# Antibody Fv design against exodeoxyribonuclease VII small subunit

Target, exodeoxyribonuclease VII small subunit from Oscillospiraceae: MRYNMSSELTIEELTAKLKSQLAKLEDNSIPLNEAMEVYREAAITLEQCYDSLDKAKGHLSDINEEIDKLRMKRDEL

Starting Fv, numbered sequentially along each chain: VH: EVQLVESGGGLVQPGGSLRLSCAASGFTVSYRSMSWVRQAPGKGLEWVATIPLIGGKPYYLDSVKGRFTISRDSSKNTLYLQMNSLRAEDTAVYYCAPGNNAGFAYWGQGTLVTVSS VL: DIQMTQSPSSLSASVGDRVTITCKASQNINKYLAWYQQKPGKAPKTLIYLASNLQTGVPSRFSGSGSGTDFTLTISSLQPEDFATYFCLQAYNYPWTFGQGTKVEIK

Structure prediction before any mutation:
């Protein structure tokens, strides 16, 4: 289970969101309380980015498994 | 797909030590904020420690500071809790849980630590 | 430290009842509140994150509301499988703290 609600946010959308949050943190004039809230949200967004990347790795692993099945079938011939 | 398997619990005398392990699969431990949460038998949940993704330094429940150390090993995709100077009040099931300010997403099955003479 | 006070500590209700559990934070925690369900001998299960977001796979009869200091978990029509203990968690500031729990018993 992940922290999003069946979100369809792509890695590109998550990356854009993270960049916007980091830009807010680079603004030296924001109040500390606001900066802390942006920091909390950025930590969540960053972990969502990594979750998307881990999911992509899992998809590649599934493809490699299918390749191995095809190799095994070929060897039976 | 995500799996968390805690181990290393057992019976130990007061003043003893244990190291808990949490082997993770389906995600990368080093890219997540990771925590230990405990539950004494018949009691509620208690946060113990977090090693955050951002900021680097671990945070601890006051009663375990200086006795417990949370750490991770990226090469084994494993979270650890080194517990020293154990006390009777540390008796609990210890859960490994990835989580951030949104809360804990997954929970392991837990490992029981019993501290008794 | 932020104290989380759940009300009630326990309740008995009938199947089909609307059940409401509250958590009150000792200071403003914004939306950084989660709800968990725990059945005897099992690990907790996430129901609600960030006060009001339903976790994937959780039945729609569960809902969360609130922000700031006052939070509510609602079960719109209690089912037999909802017999469990429910916990809130604030993850706003360290130390992260749970409410004491609410035990829900089905009559």

All structures were modelled, and effects on binding were predicted from them rather than measured.

Candidate 1. Heavy-chain Y31T replaced a CDR-H1 tyrosine that lay against target Y50. It ranked higher than the starting design and became the incumbent. Threonine kept that contact, while neighbouring heavy-chain R32 gained packing and a hydrogen bond with target Y50 and a salt bridge to D54. The smaller side chain probably let the arginine settle against this acidic stretch of helix.

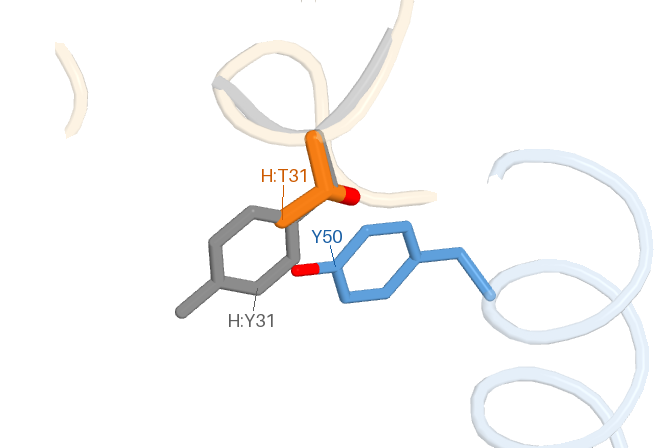
Heavy-chain Y31T beside target Y50, with the old side chain gray, the new one orange and target residues blue. The close-ups each come from a single predicted structure, whose polar contacts are dashed; the text goes by what most predictions agree on, which may be fewer bonds.

Candidate 2. Heavy-chain I54L/G55L altered CDR-H2, where I54 contacted target Y39, A43 and L46, and G55 only grazed Y39. The pair was predicted to be harmless but no better, and was not kept. L54 traded target L46 for A42 and L55 rested on Y39, but heavy-chain T28 lost its backbone hydrogen bond to target D54. Gains and losses may have cancelled.

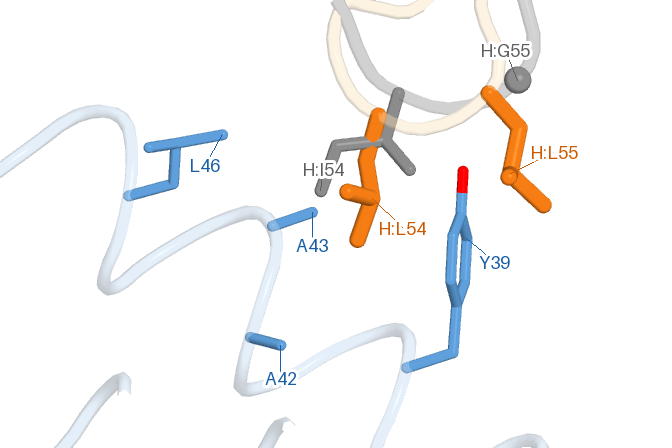
Heavy-chain I54L/G55L with target Y39, A42, A43 and L46.

Candidate 3. Heavy-chain T28N/N100F came with light-chain Y92E/N93E. T28 had hydrogen-bonded to target D54, N100 in CDR-H3 to E47, and both CDR-L3 residues to R40. The candidate underperformed the incumbent in silico. The pose shifted, and F100 lay against target E47 with no way to hydrogen-bond to it. Light-chain E92 formed a salt bridge with target R40 but sat near E37, so repulsion may have added to the cost.

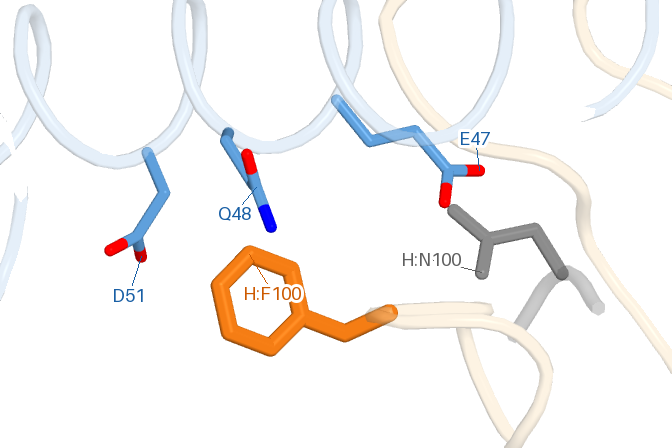
Heavy-chain N100F with target E47, Q48 and D51, the old binder laid onto the new pose.

Candidate 4. Heavy-chain G103F replaced a CDR-H3 glycine whose backbone hydrogen-bonded to target Y3. It scored below the incumbent. Phenylalanine found no lasting contact, and heavy-chain N100 came away from target I44. The loop may need glycine's small size or backbone freedom here.

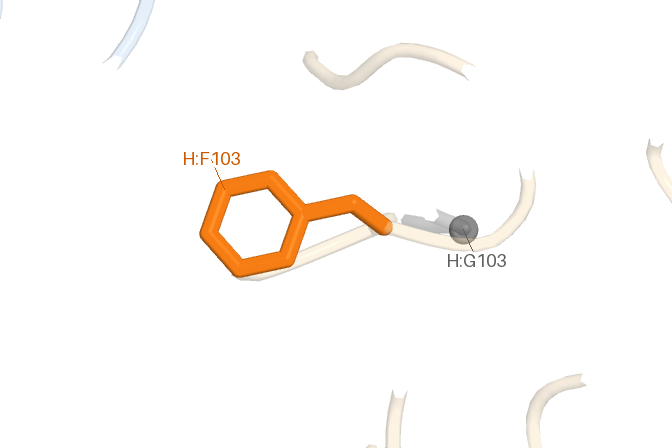
Heavy-chain G103F, the old binder laid onto the new pose, with no target residue close enough to draw.

Candidate 5. Heavy-chain A102S added a hydroxyl to a CDR-H3 alanine that touched target Y3 and I44. It ranked about level with the incumbent, which stayed. Serine only brushed I44, so the lost packing apparently mattered little.

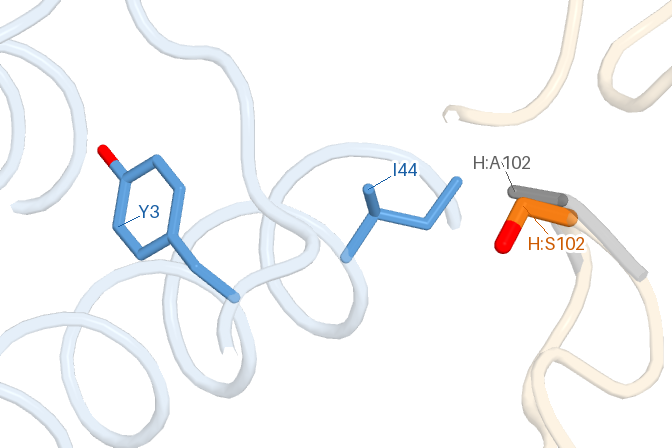
Heavy-chain A102S with target Y3 and I44.

Candidate 6. Heavy-chain G99F/Y106L changed both ends of CDR-H3, where G99 had skimmed target Y3 and Y106 had rested on M1. The result was far inferior by the score. Neither new side chain gained a real hold, the pose moved, and heavy-chain R32 and S33 lost contacts with target E47. Added bulk at the loop's base or the missing tyrosine could have been responsible.

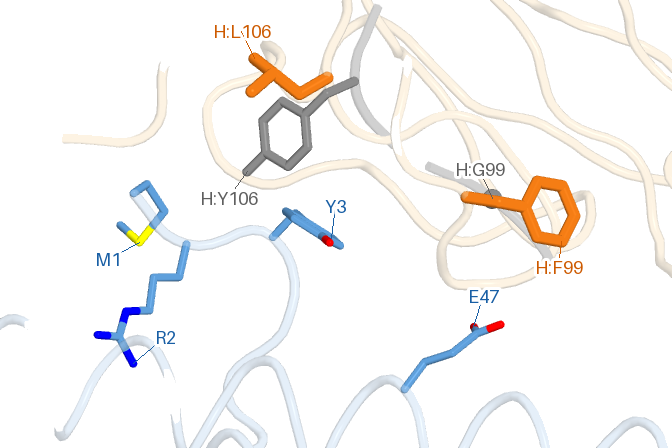
Heavy-chain G99F/Y106L with target M1, R2, Y3 and E47.

Candidate 7. Heavy-chain R32H was paired with light-chain K31E in CDR-L1. The arginine had formed salt bridges with target D51 and D54, and the lysine with E41. Together the swaps were predicted to be harmful. H32 still touched target E47 and hydrogen-bonded to D51, but all these salt bridges disappeared. Losing positive charge opposite an acidic surface was the likely cause.

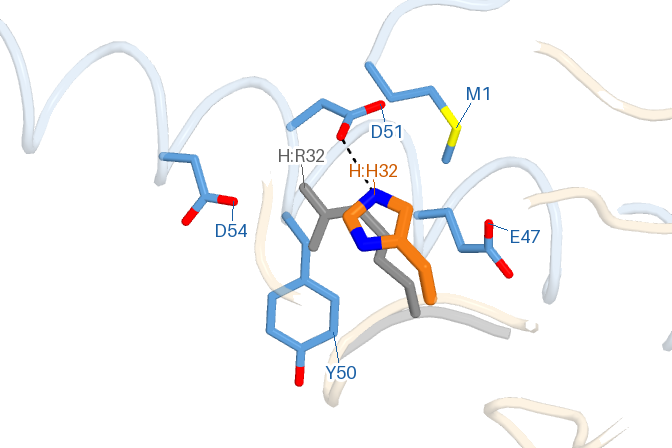
Heavy-chain R32H with target E47, Y50, D51 and D54.

Candidate 8. Heavy-chain N101P/A102S changed CDR-H3 residues that touched target R40 and target Y3 and I44, respectively. This candidate outperformed the incumbent in silico and replaced it. Proline lay against both R40 and I44, and serine hydrogen-bonded to target R2 and Y3. Since A102S alone had made little difference, proline may have stiffened the loop and positioned the serine, though it was never tried separately.

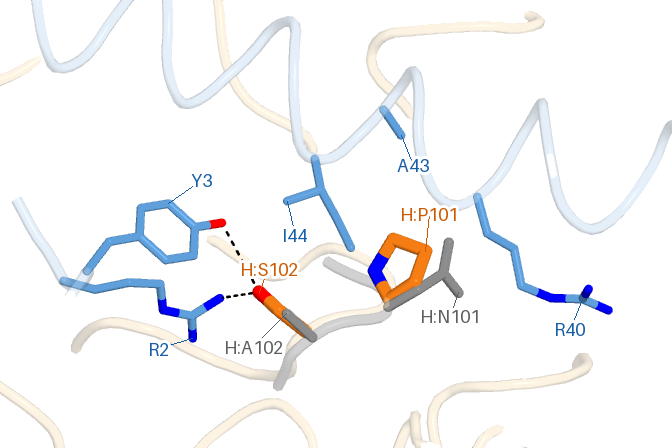
Heavy-chain N101P/A102S with target R2, Y3, R40 and I44.

Candidate 9. Heavy-chain T31Y/G55E/A105Q was combined with light-chain N30K. T31 had touched target Y50, G55 had no stable partner, A105 lay against R2, and N30 hydrogen-bonded to E37. The combination ranked far lower. Despite a new salt bridge from light-chain K30 to target E37, the pose changed and heavy-chain R32 lost its hold on target Y50 and D54. That mirrored candidate 1 and cast suspicion on the restored tyrosine, without clearing the other swaps.

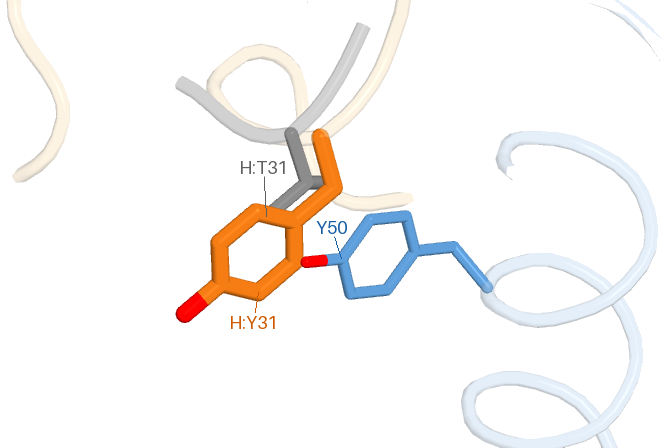
Heavy-chain T31Y beside target Y50.

Candidate 10. Heavy-chain G26A/N100D/G103R accompanied light-chain Y49F. G26 had been at the edge of target D54, N100 hydrogen-bonded to E47 and G103 to R2, while the framework Y49 contacted R2, Y3 and N4. The candidate scored far below the incumbent. In the displaced pose, A26, R103 and F49 held nothing, and D100 lost the hydrogen bond. An acid facing target E47 and a weaker grip on the N-terminal loop were both plausible causes.

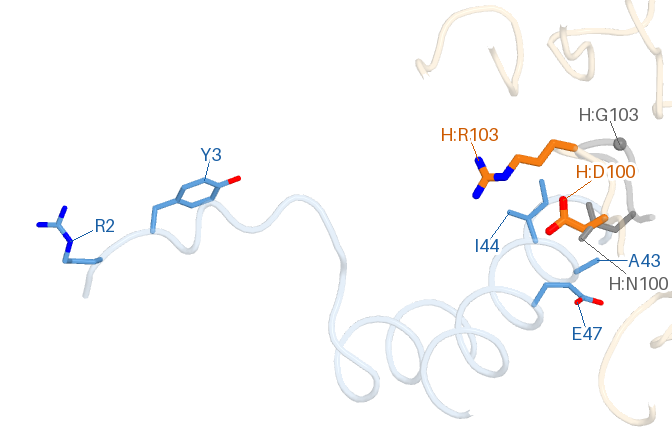
Heavy-chain N100D/G103R with target R2, Y3, I44 and E47.

Candidate 11. Heavy-chain R32W/L53V removed the arginine bridging target D51 and D54 and shortened a CDR-H2 leucine lying on L46, E47 and Y50. The pair was predicted to be very harmful. Tryptophan touched target M5 and D51 but offered no charge, and valine scarcely reached L46 and Y50. Both charge pairing and nonpolar packing appeared to suffer.

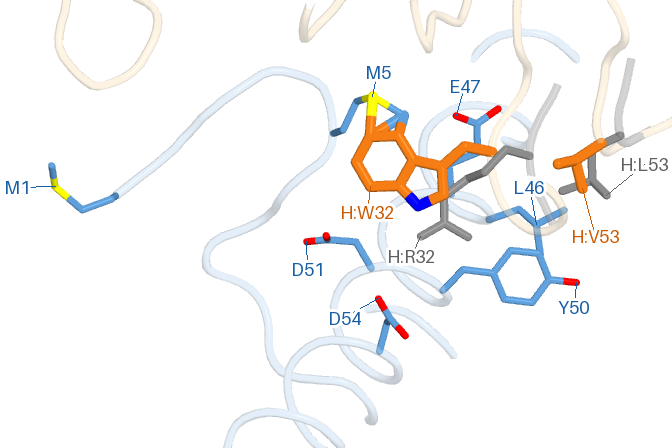
Heavy-chain R32W/L53V with target M5, L46, E47, Y50, D51 and D54.

Candidate 12. Heavy-chain F27H/R32I changed a CDR-H1 phenylalanine that had only marginal contact with target D54, along with the same salt-bridging arginine. It underperformed by a wide margin in silico. The binder moved, leaving I32 against target Y3 and E47 and H27 just within reach of R2. Nonpolar contact again seemed a poor substitute for charge, though F27H may have contributed.

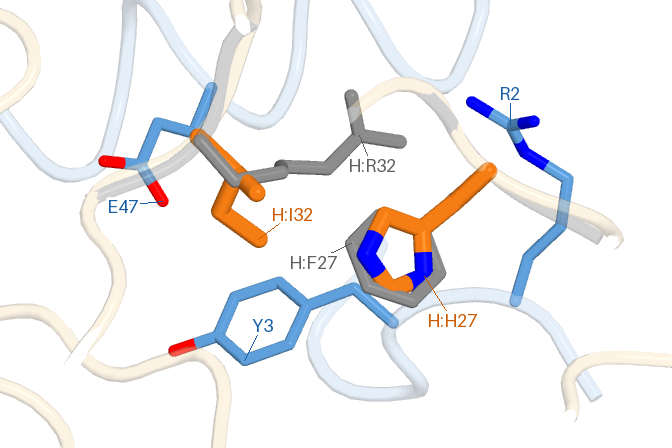
Heavy-chain F27H/R32I with target R2, Y3 and E47, the old binder laid onto the new pose.

Candidate 13. Heavy-chain R32H/A105Y replaced that arginine and the CDR-H3 alanine next to target R2. By the score, it was inferior to the incumbent. As the pose shifted, Y105 reached target N4 and M5 and hydrogen-bonded to E47. H32 hydrogen-bonded to target D51, but the new contacts apparently did not make up for the salt bridges.

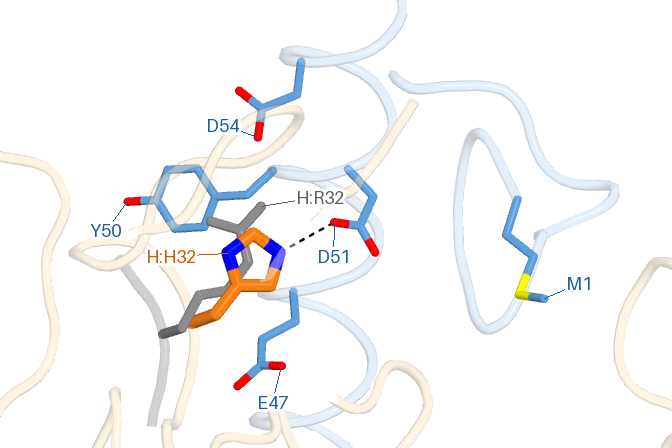
Heavy-chain R32H with target E47, Y50, D51 and D54.

Candidate 14. Heavy-chain T28S/I54L/G55L/K57N changed one CDR-H1 and three CDR-H2 residues. Of these, only I54 had steady contacts, with target Y39, A43 and L46. The candidate scored above the incumbent and took its place. L54 kept all three, added A42 and made a backbone hydrogen bond to Y39, while L55 also covered Y39. Fuller coverage of this hydrophobic patch may have helped, but the same leucines had brought no gain in candidate 2. S28 and N57 made no lasting contact, so their part, and that of the altered CDR-H3, remained unclear.

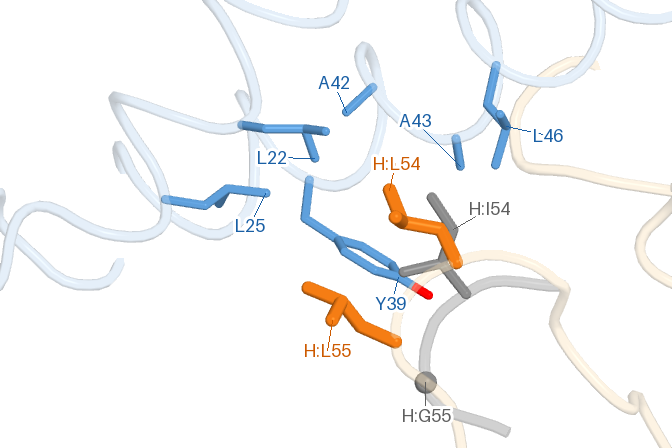
Heavy-chain I54L/G55L with target Y39, A42, A43 and L46.

Candidate 15. Heavy-chain L54Y/G103V replaced the leucine on that patch and the CDR-H3 glycine, which by then had no stable target contact. It ranked far lower than the incumbent. The complex could not be modelled with confidence, so contacts offered no explanation. Tyrosine may have been too large for the patch, or valine may have strained the loop.

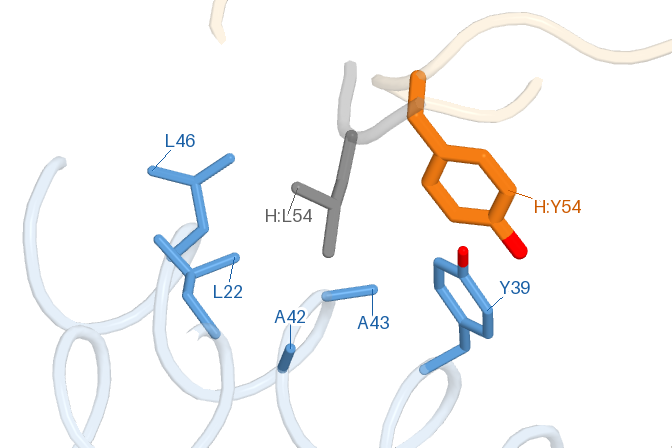
Heavy-chain L54Y with target Y39, A42, A43 and L46.

Candidate 16. Heavy-chain N100H was joined by light-chain L54T in CDR-L2. N100 had touched target I44 and hydrogen-bonded to E47, and the leucine's backbone had bonded to N4. These swaps were predicted to be strongly harmful. No reliable binding position emerged, leaving the cause open, although every candidate that replaced N100 had lost ground.

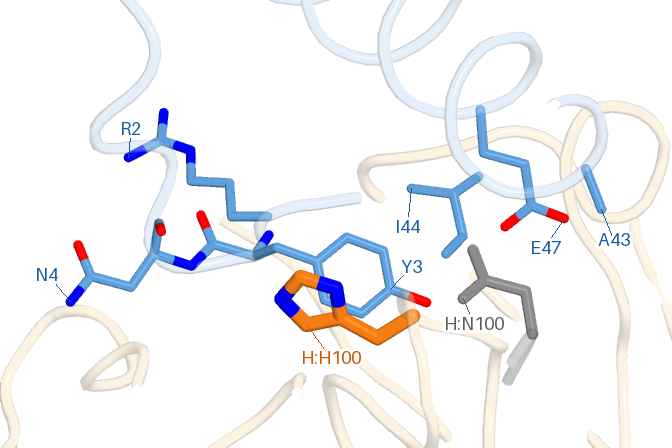
Heavy-chain N100H with target I44 and E47, the variant laid onto the earlier design's pose.

Candidate 17. Light-chain Y92Q replaced the CDR-L3 tyrosine that lay along target R40 and hydrogen-bonded to it through the backbone. The two designs scored about the same, and the incumbent stayed. Glutamine preserved both interactions, suggesting that the ring was dispensable, though light-chain N30 lost its bond to target E37.

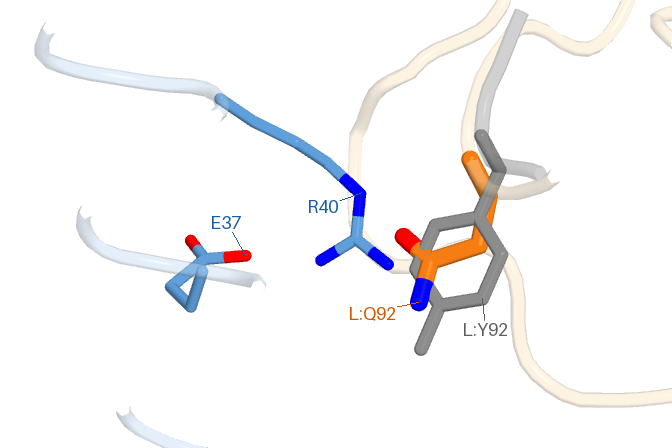
Light-chain Y92Q with target E37 and R40.

Candidate 18. Heavy-chain R32W/L54Y/L55K came with light-chain L54V. R32 had bridged target D51 and D54, the heavy-chain leucines had covered the Y39 patch, and the light-chain leucine had bonded to N4. The set was far inferior by the score. In a shifted pose, W32 made no salt bridges, Y54 retained only target Y39, and K55 and V54 lost contact. Weakening several anchors at once probably explained the drop.

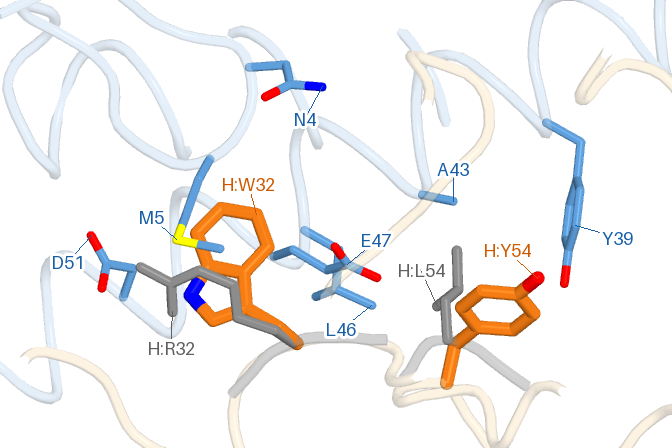
Heavy-chain R32W/L54Y with target M5, Y39, E47 and D51, the old binder laid onto the new pose.

The best design overall was candidate 14: VH: EVQLVESGGGLVQPGGSLRLSCAASGFSVSTRSMSWVRQAPGKGLEWVATIPLLLGNPYYLDSVKGRFTISRDSSKNTLYLQMNSLRAEDTAVYYCAPGNPSGFAYWGQGTLVTVSS VL: DIQMTQSPSSLSASVGDRVTITCKASQNINKYLAWYQQKPGKAPKTLIYLASNLQTGVPSRFSGSGSGTDFTLTISSLQPEDFATYFCLQAYNYPWTFGQGTKVEIK

It carried heavy-chain T28S/Y31T/I54L/G55L/K57N/N101P/A102S and an unchanged light chain. It ranked far higher than the starting design, with a moderately confident predicted interface.

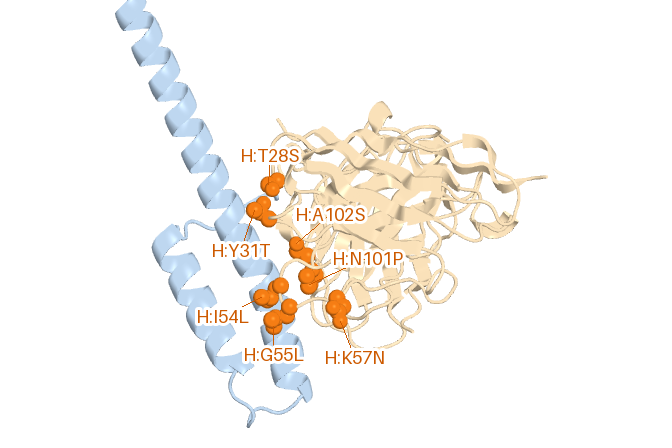
The final complex, with the target pale blue, the binder pale orange and side chains that differ from the start as orange spheres.

Against this target, the predictions favored arginine at heavy-chain 32 to pair with target D51 and D54, with threonine rather than tyrosine beside it at 31. Heavy-chain S33 and N100 supplied neutral hydrogen bonds to target E47. Aliphatic side chains at heavy-chain 53 to 55, all leucine in the best design, suited the surface from target Y39 to Y50. In CDR-H3, the favored arrangement was P101 with S102 over target I44, glycine at 103, and Y106 on target M1 and R2. Light-chain N30, K31 and Y32 provided polar and positive partners for target E37 and E41, Y49 held the N-terminal loop, and position 92 accepted tyrosine or glutamine against target R40.

The predictions disfavored a side chain as bulky as phenylalanine at heavy-chain 103. Candidates also fell whenever they replaced heavy-chain R32 or N100, put tyrosine at heavy-chain 54, or placed acids near the target's glutamates, though those swaps were only ever tried alongside others.